# Reshaping a minibinder against a nitroreductase

The starting design is an 89-residue minibinder that lays its third helix against a helical face of a nitroreductase from Lactobacillaceae, while its fourth helix and tail reach across neighbouring loops and strands. All structures and binding outcomes here are computed, not measured.

Target sequence: MEFKETVKSRHSVRHFSKKNVSTTDIEEIIKLAQLAPSWVNSQPWKVYAATGKALEQIKTDYETKDRNSEKSHPDFPVMHRDDWNNRTQANMKQWRHEIVHHFTDFDEAHHIMSDASNHLNYAPAILFLTMPKDSSLWSVFDMGSFGQTIMLAAKDKGLDTIPNYNSVRFPEVLRRYLDIPEDETIVVGISIGYAEAAKINTYRSKREPIENVLKIRK

Starting design: MRLTADELIRLADAAMEDFLRNPEDPETLERARRIIRRLQYYLEHFNLTPRQRRRLRALLEKYAFFLFLYGDHSDDEEEDEIELRFDDW

Structure prediction before any mutation:
Amino acid sequence: MEFKETVKSRHSVRHFSKKNVSTTDIEEIIKLAQLAPSWVNSQPWKVYAATGKALEQIKTDYETKDRNSEKSHPDFPVMHRDDWNNRTQANMKQWRHEIVHHFTDFDEAHHIMSDASNHLNYAPAILFLTMPKDSSLWSVFDMGSFGQTIMLAAKDKGLDTIPNYNSVRFPEVLRRYLDIPEDETIVVGISIGYAEAAKINTYRSKREPIENVLKIRK
Amino acid sequence: MRLTADELIRLADAAMEDFLRNPEDPETLERARRIIRRLQYYLEHFNLTPRQRRRLRALLEKYAFFLFLYGDHSDDEEEDEIELRFDDW
Repeated sequence: MEFKETVKSRHSVRHFSKKNVSTTDIEEIIKLAQLAPSWVNSQPWKVYAATGKALEQIKTDYETKDRNSEKSHPDFPVMHRDDWNNRTQANMKQWRHEIVHHFTDFDEAHHIMSDASNHLNYAPAILFLTMPKDSSLWSVFDMGSFGQTIMLAAKDKGLDTIPNYNSVRFPEVLRRYLDIPEDETIVVGISIGYAEAAKINTYRSKREPIENVLKIRK
Repeated sequence: MRLTADELIRLADAAMEDFLRNPEDPETLERARRIIRRLQYYLEHFNLTPRQRRRLRALLEKYAFFLFLYGDHSDDEEEDEIELRFDDW
């Protein structure tokens, strides 16, 4: 696939088909992603792939915790909506309204989006990204470079992805089933698979005009 | 006084239609939050039939989705939990 075509076509997929993702494809994707630059070549990233039985065990434990009303406690801190700066907060509000109005009405949006969220997008595989505990902000930047490279490499192989907060809500579950050490911070999950033919998968997030993002001084 | 589970189900169902007509009114958001607390209280403390439990949980999820879309200016940690379930990339 041409590079520009890969970048333009990569979008978040929120409902995956049951078709398995091959371990060969996962390996090749990660081999490409580890070529991402990092601060002084520090390479802070590790990947724990959950598929098959391990992933089903994780999903089952999450369902039990949700039934028991257990609170999320992800390793990465979250910021309260009102604490975001005005511009990013406005973009987030626009996103919520646009994705909901992508559907016929509130009831359709609610049903479809709740179903996807409650089932971790029906993903057949999730790649959990970790970095060392107490990493610098430069390592956080590097995790973003690594994660975006994963998503572009997946798209080039005909796979789709979405970063997934819901999959990292209960890190003790992930540590147990995936043998993730306590000295690693679980940053994000990337759900990966083949897109289901579904309305939720046709939504495309908007971007600000280029003049709001880029300022050139000569 | 205290509503039966079926009366709360009917009230919450009907109220959502009104809330969707004027969803950004501060009073609407506060009324929705009160209903959420009542739904949670009944699920935790009432002796419910399986049908009643299923209906109350479905309503709670629908109200959660309402707050995901319209719930600005919340300090409530419980509300962050609700909103983050649908926020993504």

Binder residues Phe65, Phe68 and Leu69 cover a largely hydrophobic patch around the target's Trp95, Val100, Phe106 and Met113. Further along, the binder's Arg85 sits among polar groups, and its final residue, Trp89, rests against the target's strands. Each round modifies the reference, meaning the best design so far.

## Phe65→Leu/Phe68→Arg/Trp89→His

Binder Phe65 touches the target's Val100, Phe106, Ala109, His110 and Met113. Phe68 meets target Trp95, Arg96 and Met113, and Trp89 covers target Pro163 through Tyr165 and Val188. How does replacing them with leucine, arginine and histidine affect the computed favourability of binding?

It is predicted to fall sharply. The variant cannot be placed reliably on the target. Lost aromatic packing is a plausible cause, though no substitution can be singled out.

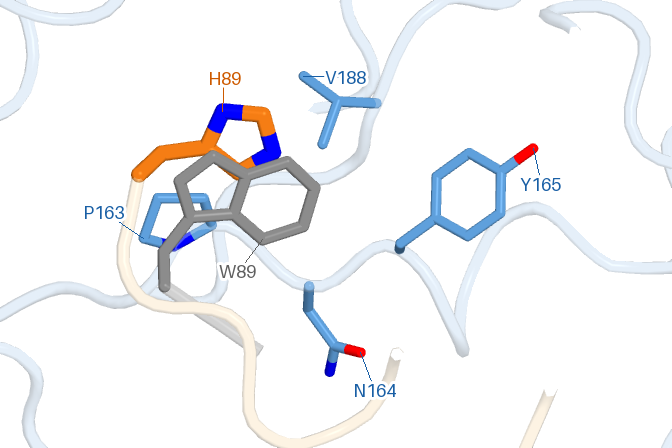
Trp89→His near target Pro163, Asn164, Tyr165 and Val188, with the old side chain gray, the new one orange and target residues blue. In every panel, a dashed line is a polar contact in that particular model; the text counts only contacts that most of the models share.

## Glu61→Ala/Leu69→Asp/Phe86→Lys

Binder Glu61 hydrogen-bonds to target Asn118, Leu69 nestles against target Arg96, His97, Val100 and Phe106, and Phe86 lies on target Met113, Ser114 and Ser117. Is a switch to alanine, aspartate and lysine an upgrade?

No, it is a large predicted downgrade, and no dependable binding arrangement emerges. Charges probably fit poorly where hydrophobic side chains sat, since burying them means stripping away water.

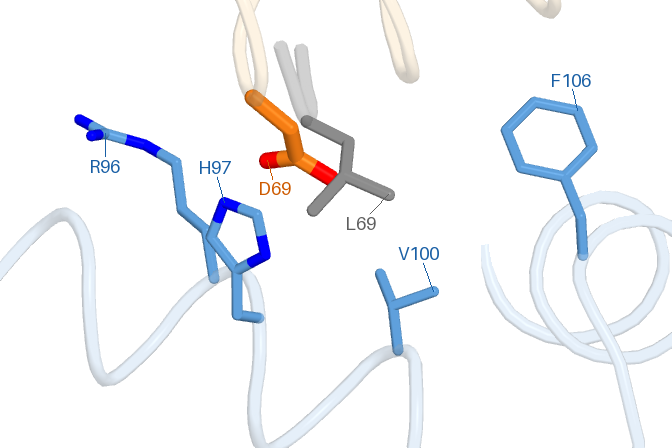
Leu69→Asp, overlaid on the reference's pose, beside target Arg96, His97, Val100 and Phe106.

## Phe68→Thr/Arg85→Ser

Binder Phe68 leans on target Trp95, Arg96 and Met113, while Arg85 forms a salt bridge with target Asp66 and a hydrogen bond with Asn118. What should we expect from the smaller threonine and serine?

Much weaker binding is predicted. Thr68 keeps the backbone hydrogen bond to target Arg81 but loses the packing, and Ser85 only grazes the target. Both seem too short to reach their predecessors' partners.

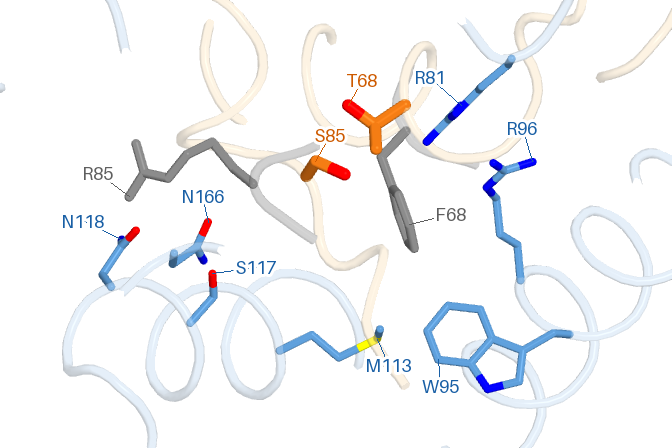
Arg85→Ser and Phe68→Thr among target Arg81, Trp95, Arg96, Met113, Ser117, Asn118 and Asn166.

## Leu20→Ile/Leu84→His

Binder Leu20 touches target Phe106, and Leu84 touches target Val78 and Tyr165. Does modelled binding go down with isoleucine and histidine in their places?

No, it is predicted to stay about level, and the reference stands. Ile20 still meets Phe106, and His84 retains Val78 but loses Tyr165, suggesting some tolerance at both positions.

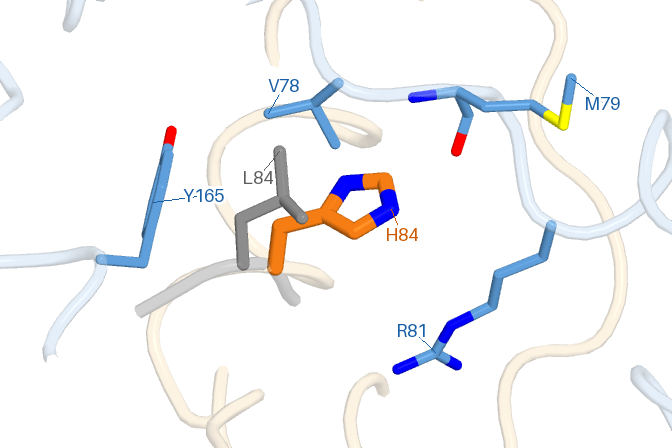
Leu84→His beside target Val78, Met79, Arg81 and Tyr165.

## Phe68→Asn/His73→Gln/Phe86→Tyr

The binder's Phe68 and Phe86 both contact target Met113, while its His73 rests on target Asp82. Are asparagine at 68, glutamine at 73 and tyrosine at 86 predicted to enhance or reduce affinity?

They are expected to reduce it. Asn68 makes only backbone hydrogen bonds, Gln73 loses its backbone bond to Asp82, and Tyr86 hydrogen-bonds to target Ser114 but leaves Met113. The new polar contacts apparently cannot repay the lost packing.

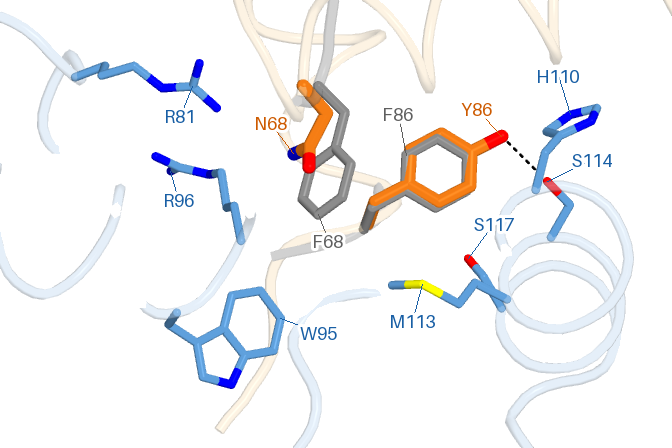
Phe86→Tyr and Phe68→Asn near target Trp95, Arg96, Met113, Ser114 and Ser117.

## Phe68→Arg/Ser74→Thr/Asp80→Ser

Binder Phe68 sits against the target's Trp95 patch, while binder Ser74 and Asp80 hydrogen-bond to target Asp82 and His80, respectively. Would arginine, threonine and serine be expected to raise or lower binding relative to the reference?

They are predicted to lower it, by a lot. Arg68 keeps only the backbone bond to target Arg81, and Thr74 and Ser80 largely disengage. A long, charged side chain seems a poor stand-in for the ring, although the other losses may contribute.

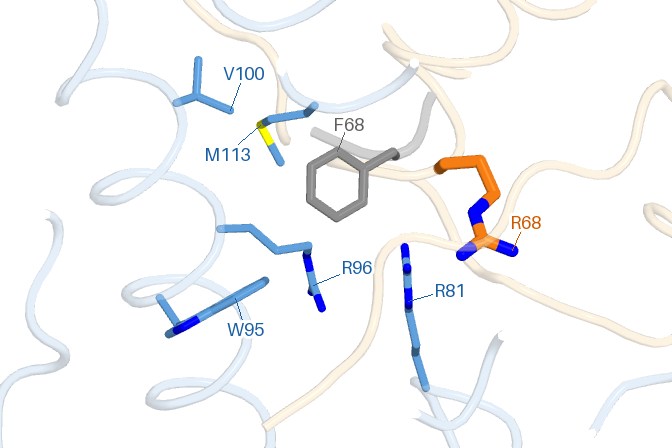
Phe68→Arg beside target Arg81, Trp95, Arg96, Val100 and Met113.

## Phe68→Trp/Gly71→Ala/Asp80→Glu

Binder Phe68 contacts target Trp95, Arg96 and Met113, Gly71 just brushes target Arg81, and Asp80 bonds to target His80. How do tryptophan, alanine and glutamate affect the computed favourability of binding?

It is predicted to rise, and this variant becomes the reference. Trp68 keeps the old packing and also reaches target Val100. Ala71 makes a backbone hydrogen bond to Arg81, and Glu80 retains His80. The larger ring plausibly fills the patch better, but the gain belongs to the trio.

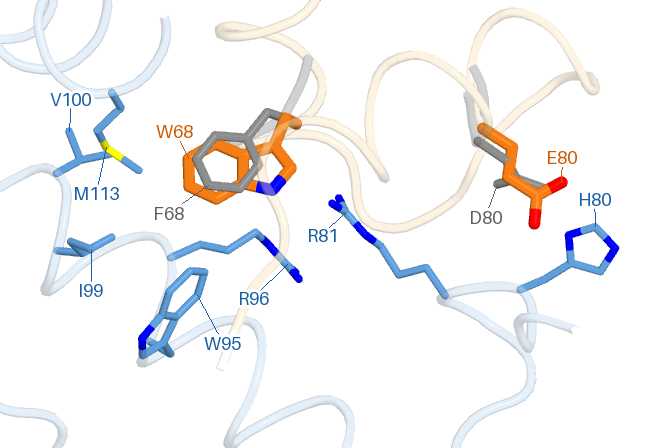
Phe68→Trp and Asp80→Glu with target His80, Arg81, Trp95, Arg96, Val100 and Met113.

## Phe65→Asn/Glu83→Arg

Binder Phe65 spans the target surface from Val100 to Met113, whereas Glu83 now hardly meets target Arg81. Are asparagine and arginine an upgrade?

No, they are a steep predicted downgrade. Asn65 hydrogen-bonds to target His110 and Ser114 but gives up most of the ring's packing, and Arg83 brings a positive charge close to Arg81. Lost burial and repulsion may both hurt.

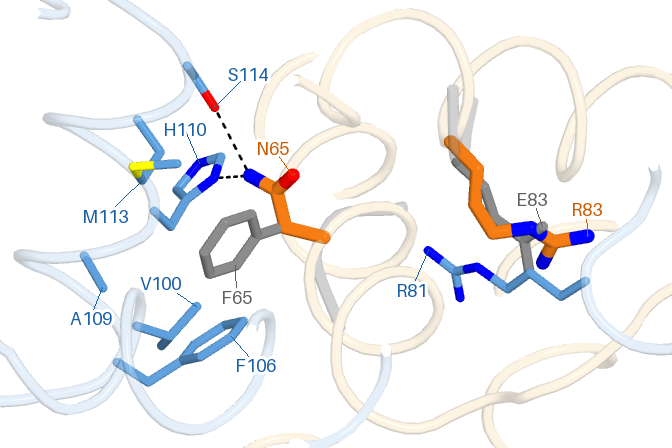
Phe65→Asn and Glu83→Arg near target Arg81, Val100, Phe106, His110 and Ser114.

## Phe65→Tyr/Leu69→Trp

Binder Phe65 and Leu69 share the target's Val100 and Phe106, and Leu69 also meets target Arg96 and His97. What is the expected outcome of enlarging them to tyrosine and tryptophan?

The prediction is diminished binding. Tyr65 loses Val100, while Trp69 exchanges Arg96 and His97 for target His101. The extra bulk may disturb an already close fit.

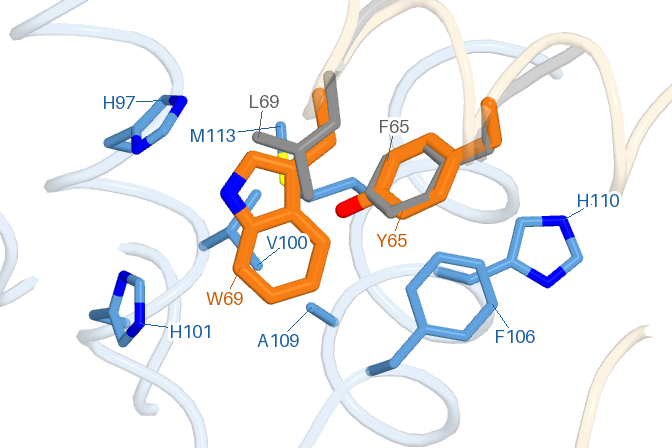
Phe65→Tyr and Leu69→Trp against target His97, Val100, His101, Phe106 and Met113.

## Glu61→Asp/Phe65→Gln/Ala71→Glu

Binder Glu61 bonds to target Asn118, Phe65 covers the hydrophobic patch, and Ala71 has a backbone bond to target Arg81. Does modelled binding drop with aspartate, glutamine and glutamate?

Yes, the predicted drop is large. Asp61 loses Asn118, and Gln65 holds only target Phe106 and His110. Glu71 preserves the backbone bond. Poorer coverage of the patch is a likely contributor.

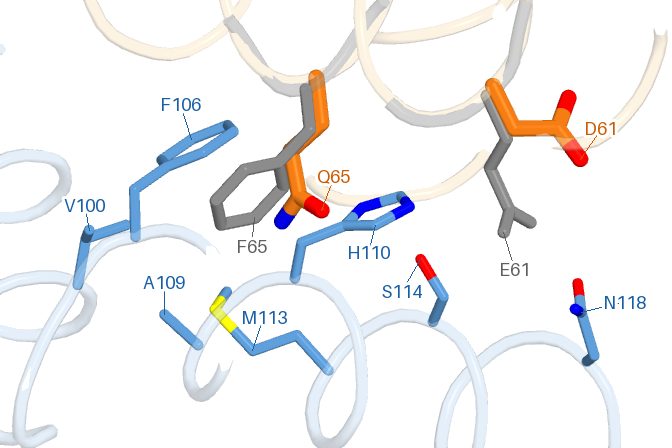
Phe65→Gln and Glu61→Asp near target Val100, Phe106, His110, Met113 and Asn118.

## Leu20→Phe/Glu61→Asn/Phe86→Tyr

In the reference, binder Leu20, Glu61 and Phe86 contact target Phe106, Asn118 and Ser114, respectively. Are phenylalanine, asparagine and tyrosine predicted to enhance or reduce affinity?

They are expected to do neither, and are not kept. Phe20 stays on Phe106, Asn61 makes a backbone bond to target His110, and Tyr86 touches target Met113, Ser114 and Ser117. These positions appear to have some latitude.

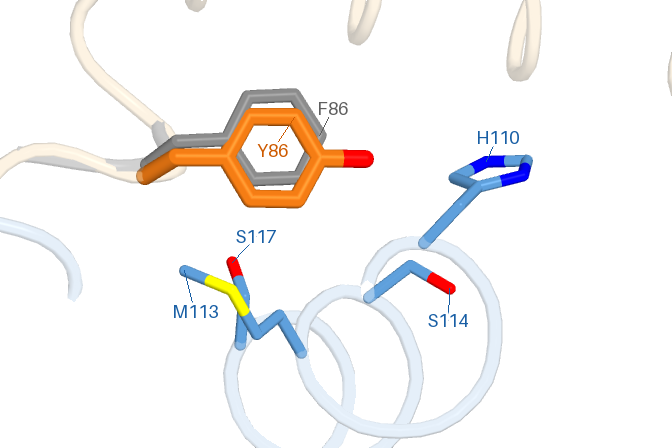
Phe86→Tyr beside target His110, Met113, Ser114 and Ser117.

## Phe66→Ile/Glu78→Pro

Binder Phe66 rests against target Phe106, while Glu78, in the binder's fourth helix, has no lasting target contact. Would isoleucine and proline be expected to raise or lower binding?

Lower it, according to the prediction. Ile66 still touches Phe106 and Pro78 stays off the interface, but binder Glu80 loses its hydrogen bond to target His80. Proline may distort the helix, or Phe106 may prefer an aromatic partner.

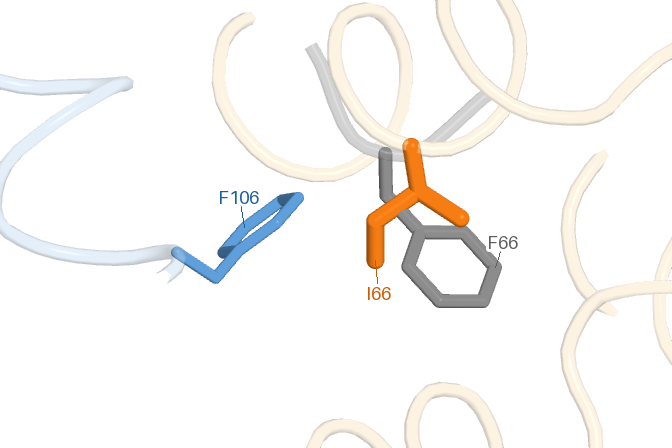
Phe66→Ile next to target Phe106.

## Glu61→Gln/Phe66→Val

Binder Glu61 hydrogen-bonds to target Asn118, and Phe66 meets target Phe106. What do glutamine and valine do to the predicted favourability of binding?

It is computed to go down. Gln61 only skims target His110 and Asn118, while Val66 still reaches Phe106. Both rounds that remove the ring at 66 fare worse, hinting that it matters, though neither isolates it.

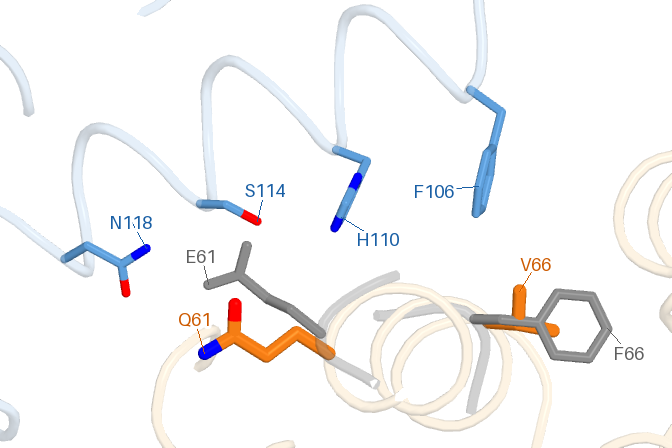
Glu61→Gln and Phe66→Val with target Phe106, His110, Ser114 and Asn118.

## Phe65→Ile/Arg85→His

Binder Phe65 lies across the hydrophobic patch, while Arg85 pairs with target Asp66 and bonds to Ser117, Asn118 and Asn166. Are isoleucine and histidine an upgrade?

No, they are modelled as a major downgrade. Ile65 reaches only target Phe106 and His110, and His85 keeps several hydrogen bonds but loses the salt bridge. This suggests that breadth matters at 65, and reach and charge at 85, although the effects cannot be separated.

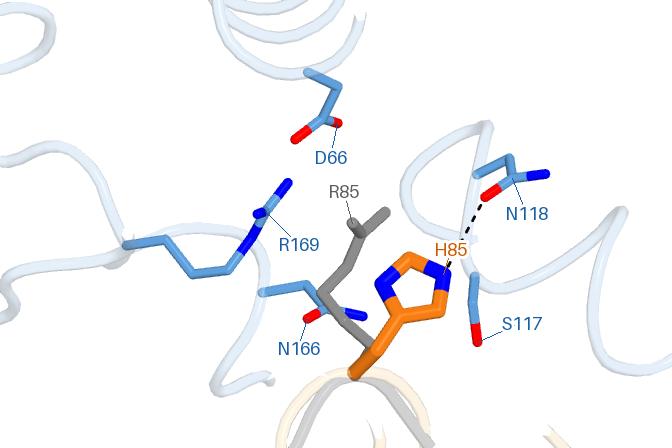
Arg85→His among target Asp66, Ser117, Asn118, Asn166 and Arg169.

## Glu61→Ser/Ile82→Leu

Binder Glu61 bonds to target Asn118, while binder Ile82 makes no persistent contact with the target. What outcome should we expect from serine and leucine?

Improved binding is predicted, and this variant becomes the reference. Ser61 hydrogen-bonds to target His110, which also gains contacts with binder Lys62 and Phe86. The small serine may let the helix settle more snugly. Leu82 remains off the interface, but could help indirectly.

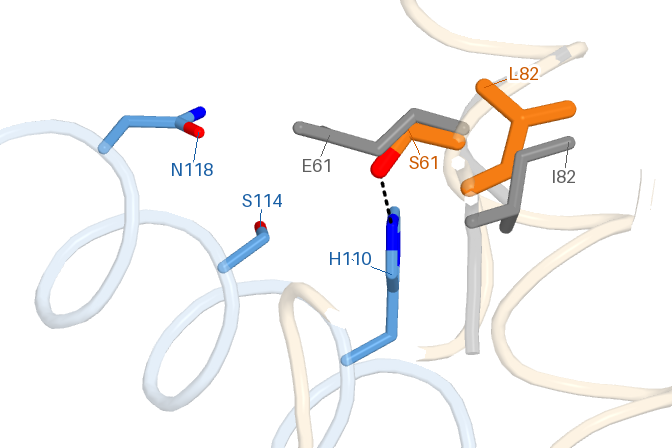
Glu61→Ser and Ile82→Leu, shown with target His110, Ser114 and Asn118.

## Met16→Val/Phe65→Val/Glu81→Leu

Binder Met16 grazes target Phe106, Phe65 covers the patch around it, and Glu81 touches target Lys71 and hydrogen-bonds to Ser72. Does modelled binding go down with two valines and a leucine?

Yes, it is predicted to fall a long way, so the reference stands. Val65 retains only target Phe106 and His110, and neither Val16 nor Leu81 holds on to the target. Reduced packing and lost hydrogen bonds probably both count.

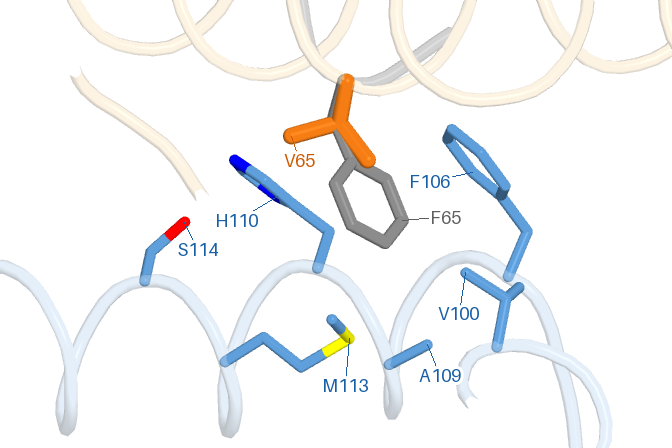
Phe65→Val against target Val100, Phe106, Ala109, His110, Met113 and Ser114.

## The resulting design and what the target wants

The best design overall carries Glu61→Ser/Phe68→Trp/Gly71→Ala/Asp80→Glu/Ile82→Leu. It is predicted to bind far better than the start, with a confidently modelled interface.

Final sequence: MRLTADELIRLADAAMEDFLRNPEDPETLERARRIIRRLQYYLEHFNLTPRQRRRLRALLSKYAFFLWLYADHSDDEEEEELELRFDDW

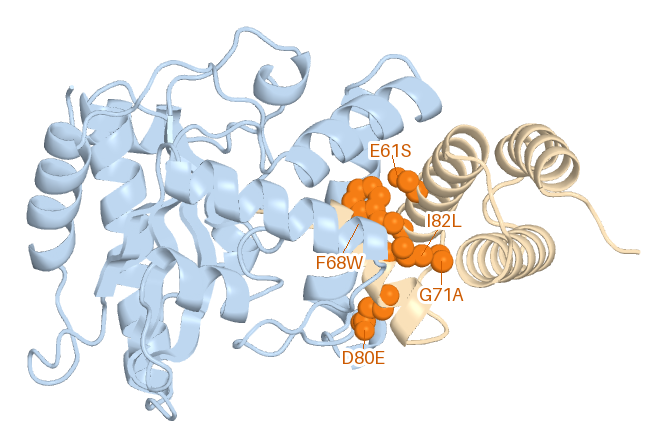
The final complex, with the target pale blue, the binder pale orange and side chains that differ from the start as orange spheres.

The predictions favour a broad hydrophobic face against the target's Trp95, Val100, Phe106 and Met113. On the binder, that means phenylalanine at 65, a large aromatic such as tryptophan at 68, leucine at 69 and probably phenylalanine at 66. Around this core, they favour binder Ser61 near target His110, binder Arg85 reaching target Asp66, and binder Glu81 bonding to target Ser72. The binder's Trp89 also looks worth keeping against the target's Pro163 and Tyr165, while binder positions 20, 84 and 86 tolerate some change.

Because every round combines substitutions, these preferences are inferences. The predictions argue most consistently against smaller or polar replacements at binder positions 65 and 68, even when they add hydrogen bonds. They also caution against charge or extra bulk at 69, charge at 86, a shorter side chain at 85, proline in the fourth helix, and a positive charge beside the target's Arg81.